# Recognizing an aromatic helical surface on an AbrB-family protein

A phenylalanine near the end of the target's C-terminal helix offered a broad, flat ring on which several binder side chains could rest. With another phenylalanine and a tyrosine on a neighboring helix, it formed a nonpolar surface bordered by charges. The target was an AbrB/MazE/SpoVT family DNA-binding domain-containing protein from a Bacillota bacterium.

Target sequence: MKATGIVRRIDELGRVVVPKELRKQLRIDEGDAIEIFTEANGEIVLKKFSPLWGLREEAKGYVEALEQSTGCDALITDKDQVIAGSQGIKAMQEQEISSALKKVAVDRKSMVVQADQLEKEPYLEWPKDYAIRSLVIAPIISPTGDLLGTVLLASDHRQLGDFELKVAETAASFLSKQVGID

Starting minibinder, 73 residues: MSRRERRRRREQFIAVLVAFLASQARKALRRGRTGNVEIILLQIAHLLVVFDDDGFLLFPFDRRRRRRRRRRR

The two are predicted to dock like this:
């Protein structure tokens, strides 16, 4: 546990302010869902609520199926980090997503990115032996319109196109529906 | 990319993902989650409709489909 030196008072309605500096440090945006936990030691723990984190085992199955079926490396992120990666890029799991990837996801864009743009903006930190050549990004949007994360398909040896984009969008749609059915 | 290569990639994608979804449906069924089973089966159907441009993957020679006929070349 890391001390911040910040002290706040709980008010008459049970509210406590999470200071802006902490929200920026932890990448908490207005409207983000926060899950509240209690510890046996009497502590209250606030965690960012990530519905896709609860489906990370299913997400692992999805990235393996995507990789097997397309020959692409596959990743699934929530709003903050990589939650699943296919075999060749499994080390990227738990990597925080970049500001650029977060912006694409928040804007709810599906896109294909080729090597010349990836040299300027790689969207993630790729392993040093992985010379990213093409990247597909598809947002995972809940049935109610909430951003949950992204599906990514990547290759270090070929250009990806409309087929891979359609695949990623389809996988994103399937994952979004699984979040709703628990 | 040739027409034949696109078809092969589509068929491979469908086969692998259907197998994965079928496994998930079996798991949901064993857990008594019939609502989840229905949704996964609709996802399999959606996959087959979206990625089967000419009907040859599911019904290669079915000429008697009446409700959702697609006669394309």
């Amino acid at each position: 546990m890391k001390a911040t030196g910040i002290v706040r008072r709980i008010d008459e309605l049970g509210r406590v302010v999470v200071p802006k500096e902490l929200r920026k440090q932890l990448r908490i945006d207005e409207g983000d869902a926060i899950e509240i936990f209690t510890e046996a030691n009497g502590e209250i723990v606030l965690k960012k609520f990530s519905p896709l984190w609860g489906l990370r085992e299913e997400a692992k199955g999805y990235v393996e199926a995507l990789e097997q079926s397309t020959g692409c490396d596959a990743l699934i992120t929530d709003k903050d980090q990589v939650i699943a990666g296919s075999q060749g890029i499994k080390a990227m799991q738990e990597q925080e997503i970049s500001s650029a990837l977060k912006k694409v996801a928040v804007d709810r864009k599906s896109m294909v990115v080729q090597a010349d743009q990836l040299e300027k903006e790689p969207y993630l930190e790729w392993p040093k032996d992985y010379a990213i050549r093409s990247l597909v990004i598809a947002p995972i949007i809940s049935p109610t319109g909430d951003l949950l994360g992204t599906v990514l398909l990547a290759s270090d040896h070929r250009q990806l196109g409309d087929f891979e984009l359609k695949v990623a969008e389809t996988a994103a749609s399937f994952l979004s529906k699984q979040v709703g059915i628990d | 990319m040739s027409r034949r290569e696109r078809r092969r990639r589509r068929e491979q994608f469908i086969a692998v993902l259907v197998a994965f979804l079928a496994s998930q449906a079996r798991k949901a069924l064993r857990r008594g989650r019939t609502g989840n089973v229905e949704i996964i089966l609709l996802q399999i159907a959606h996959l087959l409709v979206v990625f089967d441009d000419d009907g040859f993957l599911l019904f290669p020679f079915d000429r008697r489909r009446r409700r959702r006929r697609r006669r394309r070349r």

All structures and binding outcomes here came from computational prediction, not measurement. Each step mutated the reference, meaning the best design so far. At the outset, binder helix 1 lay along target residues G61 to S69 and reached target F163, while helix 2 covered that first phenylalanine, target F174.

## The aromatic face

Step 1 combined F20->Y in helix 1, Q43->A in helix 2 and F51->Y in the following loop, and came out far behind in the prediction. F20 had rested on target G61, Y62 and A65, Q43 had hydrogen-bonded to the backbone of target F174, and F51 had covered target F163, K166, V167 and T170. The variant could not be placed reliably. Burying new hydroxyls or deleting the hydrogen bond could each have been costly.

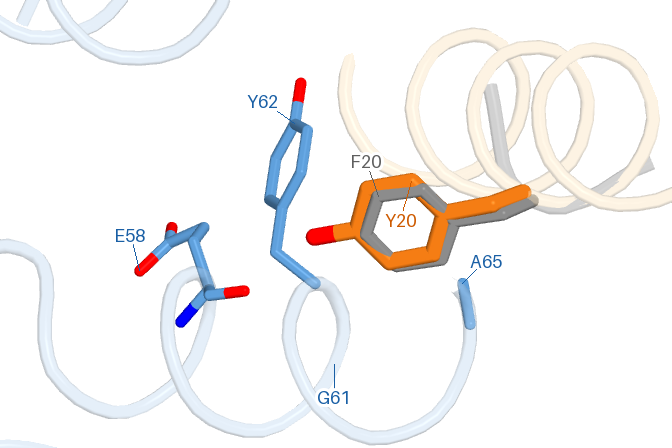
F20->Y laid onto the reference pose near target G61, Y62 and A65, with the old side chain gray, the new one orange and target residues blue. The close-ups each come from a single predicted structure, whose polar contacts are dashed; the discussion ignores those that don't recur across predictions.

In step 2, R9->F in helix 1, F20->K and F51->L gave a large predicted loss. R9 had lain against target F163 and formed a salt bridge with target E164. No dependable pose emerged, but the set removed a charge from a polar edge and put one on a nonpolar patch, both plausible liabilities.

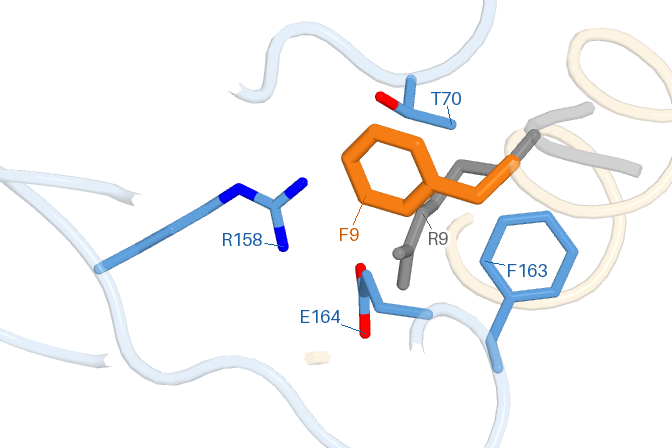
R9->F laid onto the reference pose beside target R158, F163 and E164.

Step 3 made R9->N, F20->Y and L21->A, all in helix 1, and was computed to be strongly unfavorable. Alanine probably could not reach target F174 as L21 had, nor could asparagine replace the salt bridge. The pose was uncertain, and no single mutation could be blamed.

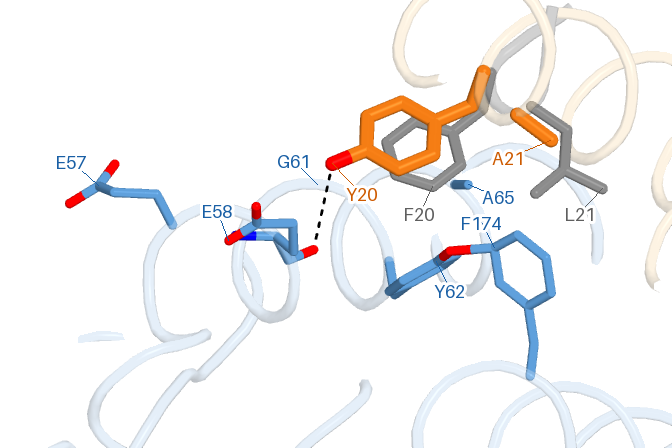
F20->Y and L21->A with target G61, Y62, A65 and F174.

Step 4 paired F13->I in helix 1 with H46->W in helix 2, for a predicted loss. F13 had sat among target S69, F163 and V167, and H46 against target F174. A branched chain and a larger ring may have fitted these surfaces poorly, although the new contacts remained unresolved.

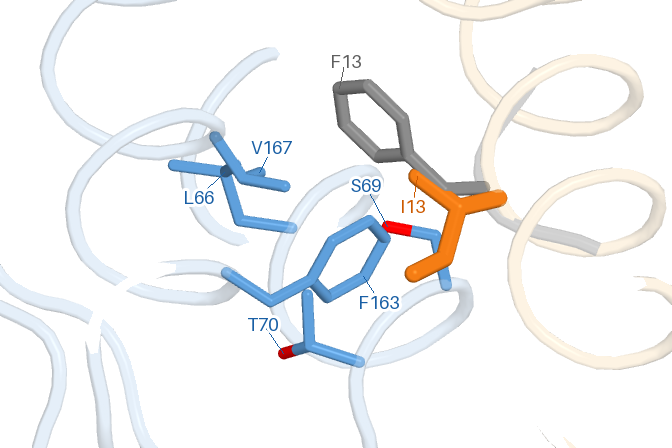
F13->I among target S69, F163 and V167.

Step 5, R10->Q in helix 1 with H46->E, came out ahead in the prediction. Q10 settled against target F163, which arginine had only grazed, whereas E46 loosened the contact with target F174 and just brushed target K177. Binder M1 gained target F163, F13 shifted from target F163 to T170, R33 reached target D182, and V50 lost its hold on target K166. Reducing the binder's positive charge may have helped near the target's lysines. Both mutations entered the reference.

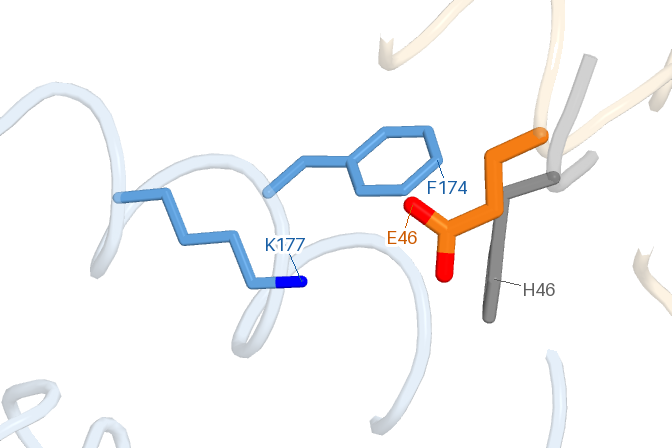
H46->E beside target F174 and K177.

## The patch around target Y62 and the C-terminal tail

Step 6 joined F20->L to N36->T and I39->A in helix 2, and was computed to be unfavorable. L20 kept target G61 and Y62 but lost A65. T36 traded contact with target I181 for hydrogen bonds to target D182, A39 still touched I181, and binder Q24 gained a hydrogen bond to target Q178. The added polar contacts apparently did not make up for the smaller nonpolar side chains.

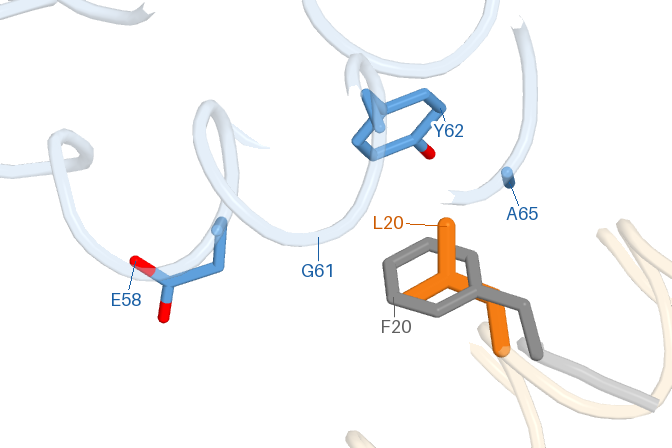
F20->L against target G61, Y62 and A65.

With Q24->F in helix 1 and R33->L in the adjoining loop, step 7 fell far behind in the prediction. Q24 had skimmed target E58, and R33 had leaned on target D182. The binder's placement became uncertain. Hydrophobic groups were perhaps poor neighbors for these carboxylates, which prefer water or polar partners.

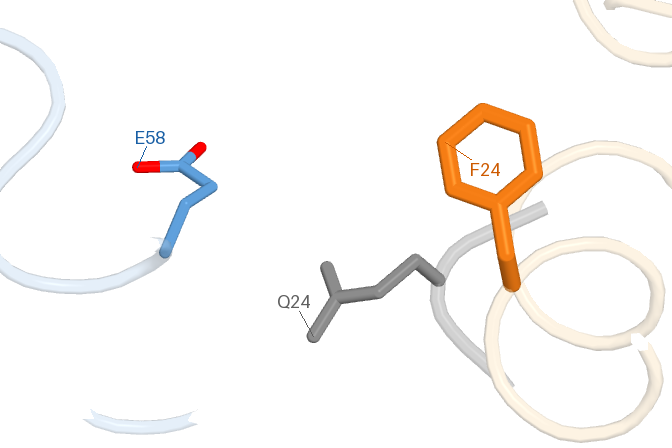
Q24->F laid onto the reference pose next to target E58.

## Along the target's C-terminal helix

Step 8 changed only F13->W and produced a large predicted loss. In the reference, F13 fitted against target S69, V167 and T170, while tryptophan yielded no trustworthy pose. Since both residues are aromatic, size or shape was the likely problem, consistent with the loss in the step that included isoleucine here.

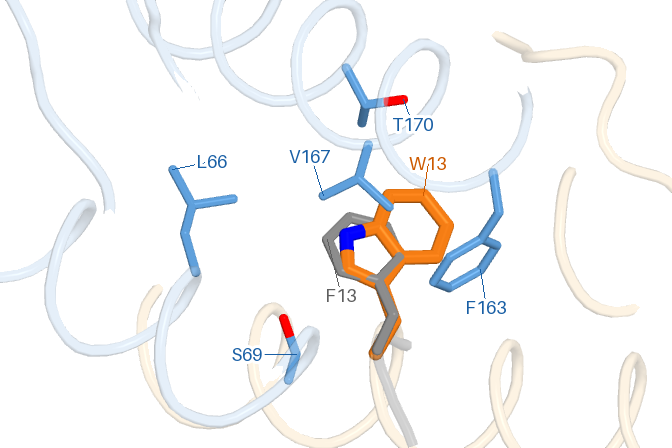
F13->W surrounded by target S69, V167 and T170.

R9->M and Q43->W, in step 9, were computed to be highly unfavorable. Methionine could not form the salt bridge to target E164, and tryptophan replaced an amide that by now bonded to both target Q178 and the backbone of target F174. Without a reliable pose, either change remained a candidate cause.

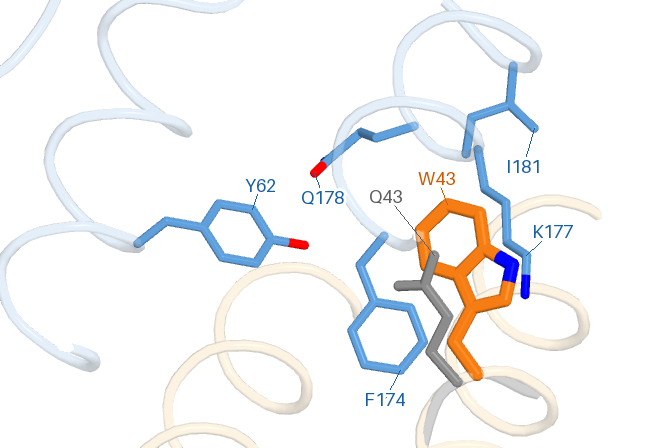
Q43->W near target F174, K177 and Q178.

Step 10 tested R9->W alone, and it came out far behind in the prediction. Arginine had combined contact with target F163 and a salt bridge to target E164, despite the like charge of target R158 nearby. An indole might have stacked on F163, but no convincing complex emerged. Lost charge, added bulk or both probably mattered.

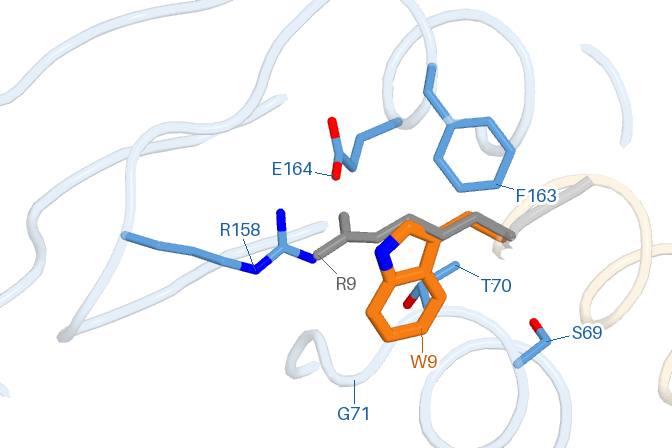
R9->W beside target R158, F163 and E164.

Step 11 introduced R9->K with L47->M in helix 2 and left the prediction about level, so the reference stood. K9 kept target F163 without the salt bridge, M47 kept target F174, and binder R33 slipped off target D182. This suggested that a flexible, positively charged side chain at position 9 mattered more than the particular salt bridge.

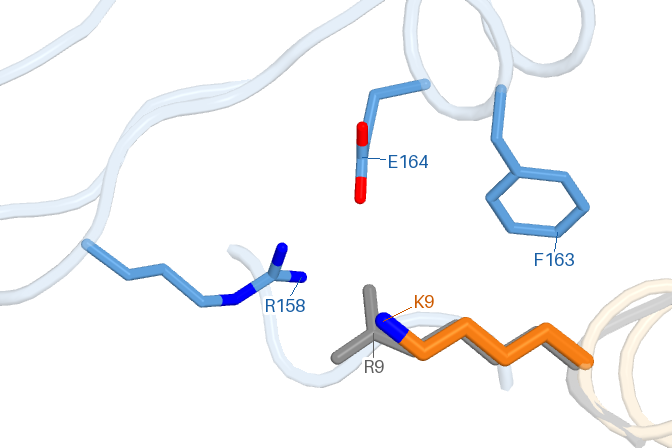
R9->K with target R158, F163 and E164.

## The rim of the site

Step 12 brought together Q12->F and V16->M in helix 1 and G55->A in helix 3, with a large predicted loss. Q12 had lightly touched target Q68 and S69, V16 had nestled against those residues and target A65, and G55 had no lasting partner. Larger side chains may have crowded the facing helices, though the pose was too uncertain to show it.

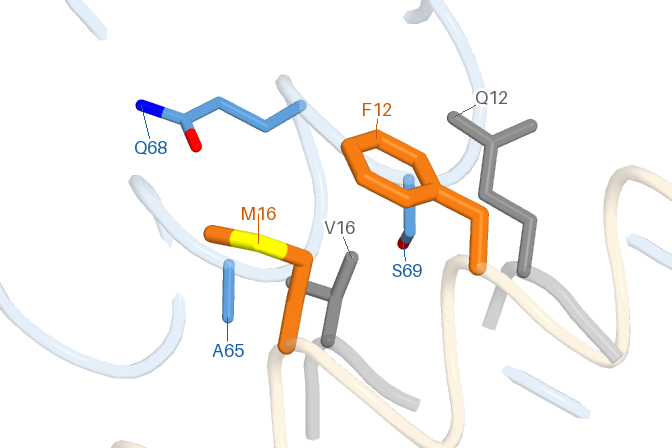
V16->M and Q12->F opposite target A65, Q68 and S69.

In step 13, M1->I at the N terminus and D54->E in helix 3 came out behind in the prediction. I1 lacked methionine's contact with target F163, and neither acid at position 54 steadily engaged the target. Binder R33 also lost target D182, but that had been tolerated in step 11, making the F163 contact the likelier explanation.

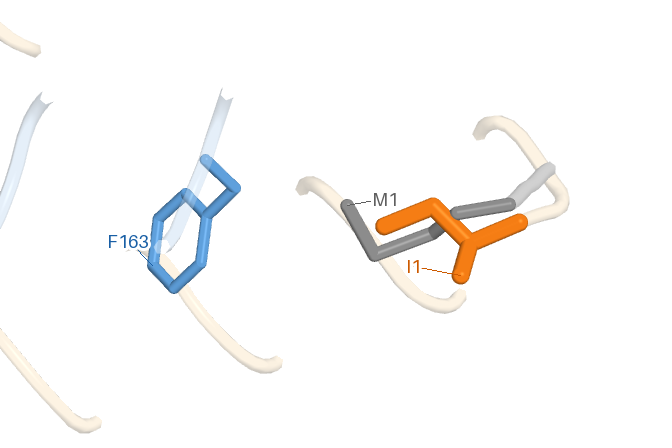
M1->I near target F163.

The lone mutation of step 14, N36->S, was computed to be favorable. Asparagine had rested on target I181, whereas serine hydrogen-bonded to target D182 through both side chain and backbone. Binder G35 added a backbone bond to D182, and I39 lost contact with target I181. A small hydroxyl seemed to suit the acidic terminus. Threonine had bonded similarly in step 6, whose loss may therefore have come from its other mutations. S36 was carried forward.

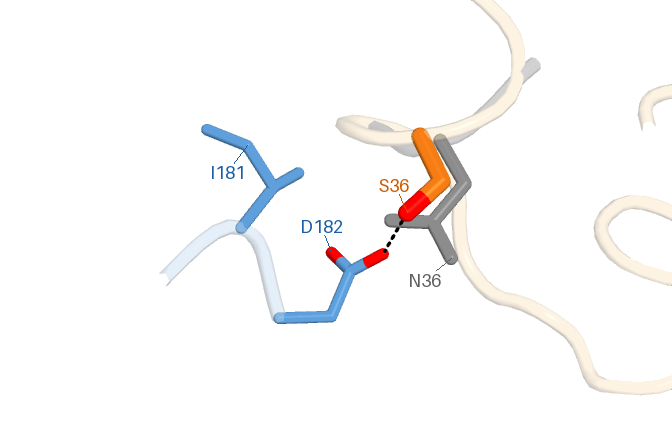
N36->S beside target I181 and D182.

## Between target Y62 and F174

Step 15 combined Q10->E and L21->H in helix 1 with R69->I in helix 4, for a predicted gain. H21 kept leucine's contact with target F174 while also resting on and hydrogen-bonding to target Y62. E10 stayed on target F163, and binder I69, like the arginine before it, had no steady partner. Binder L17 moved from target F174 to A65, I39 regained target I181 and F51 picked up target F163, while F13 lost target T170 and G35 its bond to target D182. A polar ring between aromatic neighbors was an attractive explanation, but its effect was not isolated. All three mutations joined the reference.

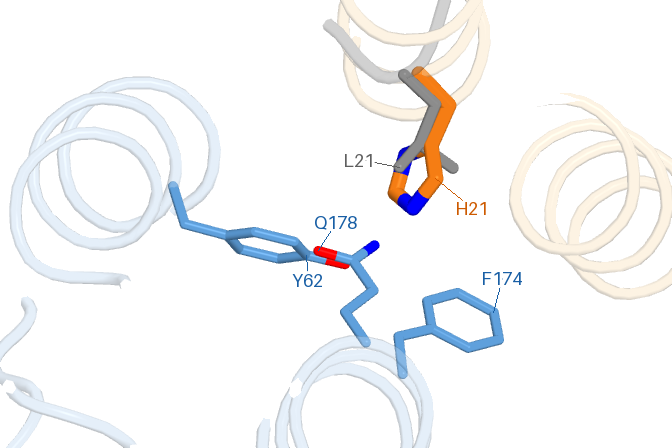
L21->H among target Y62, F174 and Q178.

Step 16 made L17->K in helix 1, R33->K in the loop and L47->K in helix 2, and was computed to be strongly unfavorable. L17 had covered target Y62 and A65, R33 had met target D182, and L47 had lain on target F174. No reliable pose remained, plausibly because burying lysine on a nonpolar surface strips water from its charge.

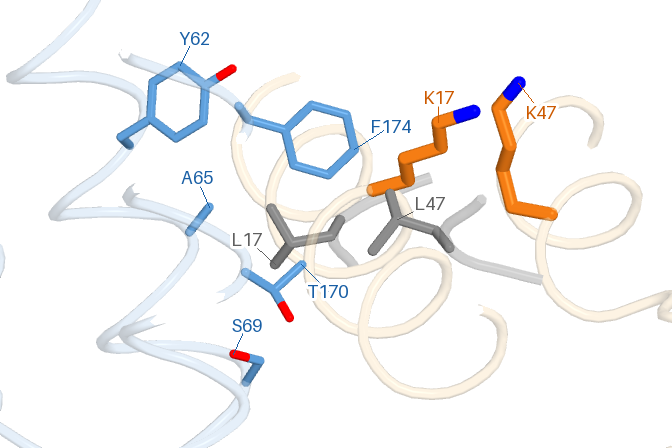
L17->K and L47->K facing target Y62, A65 and F174.

## The whole interface

The best design was that of step 15, far ahead of the start in the prediction and with a confidently modelled interface. Its net mutations were R10->E, L21->H, N36->S, H46->E and R69->I.

Final sequence: MSRRERRRREEQFIAVLVAFHASQARKALRRGRTGSVEIILLQIAELLVVFDDDGFLLFPFDRRRRRRIRRRR

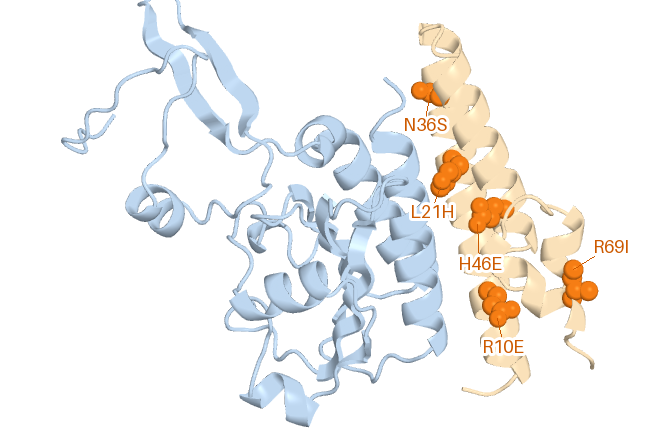
The final complex, with the target pale blue, the binder pale orange and side chains that differ from the start as orange spheres.

The predictions favored a closely fitted nonpolar center: binder F13 on target S69 and V167, V16, L17 and F20 around target A65, L47 on target F174, and F51 on target F163 and K166. Around it they favored a flexible cation at binder position 9, histidine at 21 bonding to target Y62, serine at 36 bonding to target D182, glutamine at 43 bonding to target F174 and Q178, and glutamates at 10 and 46.

Single mutations gave the clearest predictions, supporting serine at 36 and arguing against tryptophan at 9 or 13. The combined steps suggested, less firmly, avoiding lysine in the nonpolar center, replacements for F20, extra bulk at 12 and 16, and hydrophobic groups facing target E58 and D182.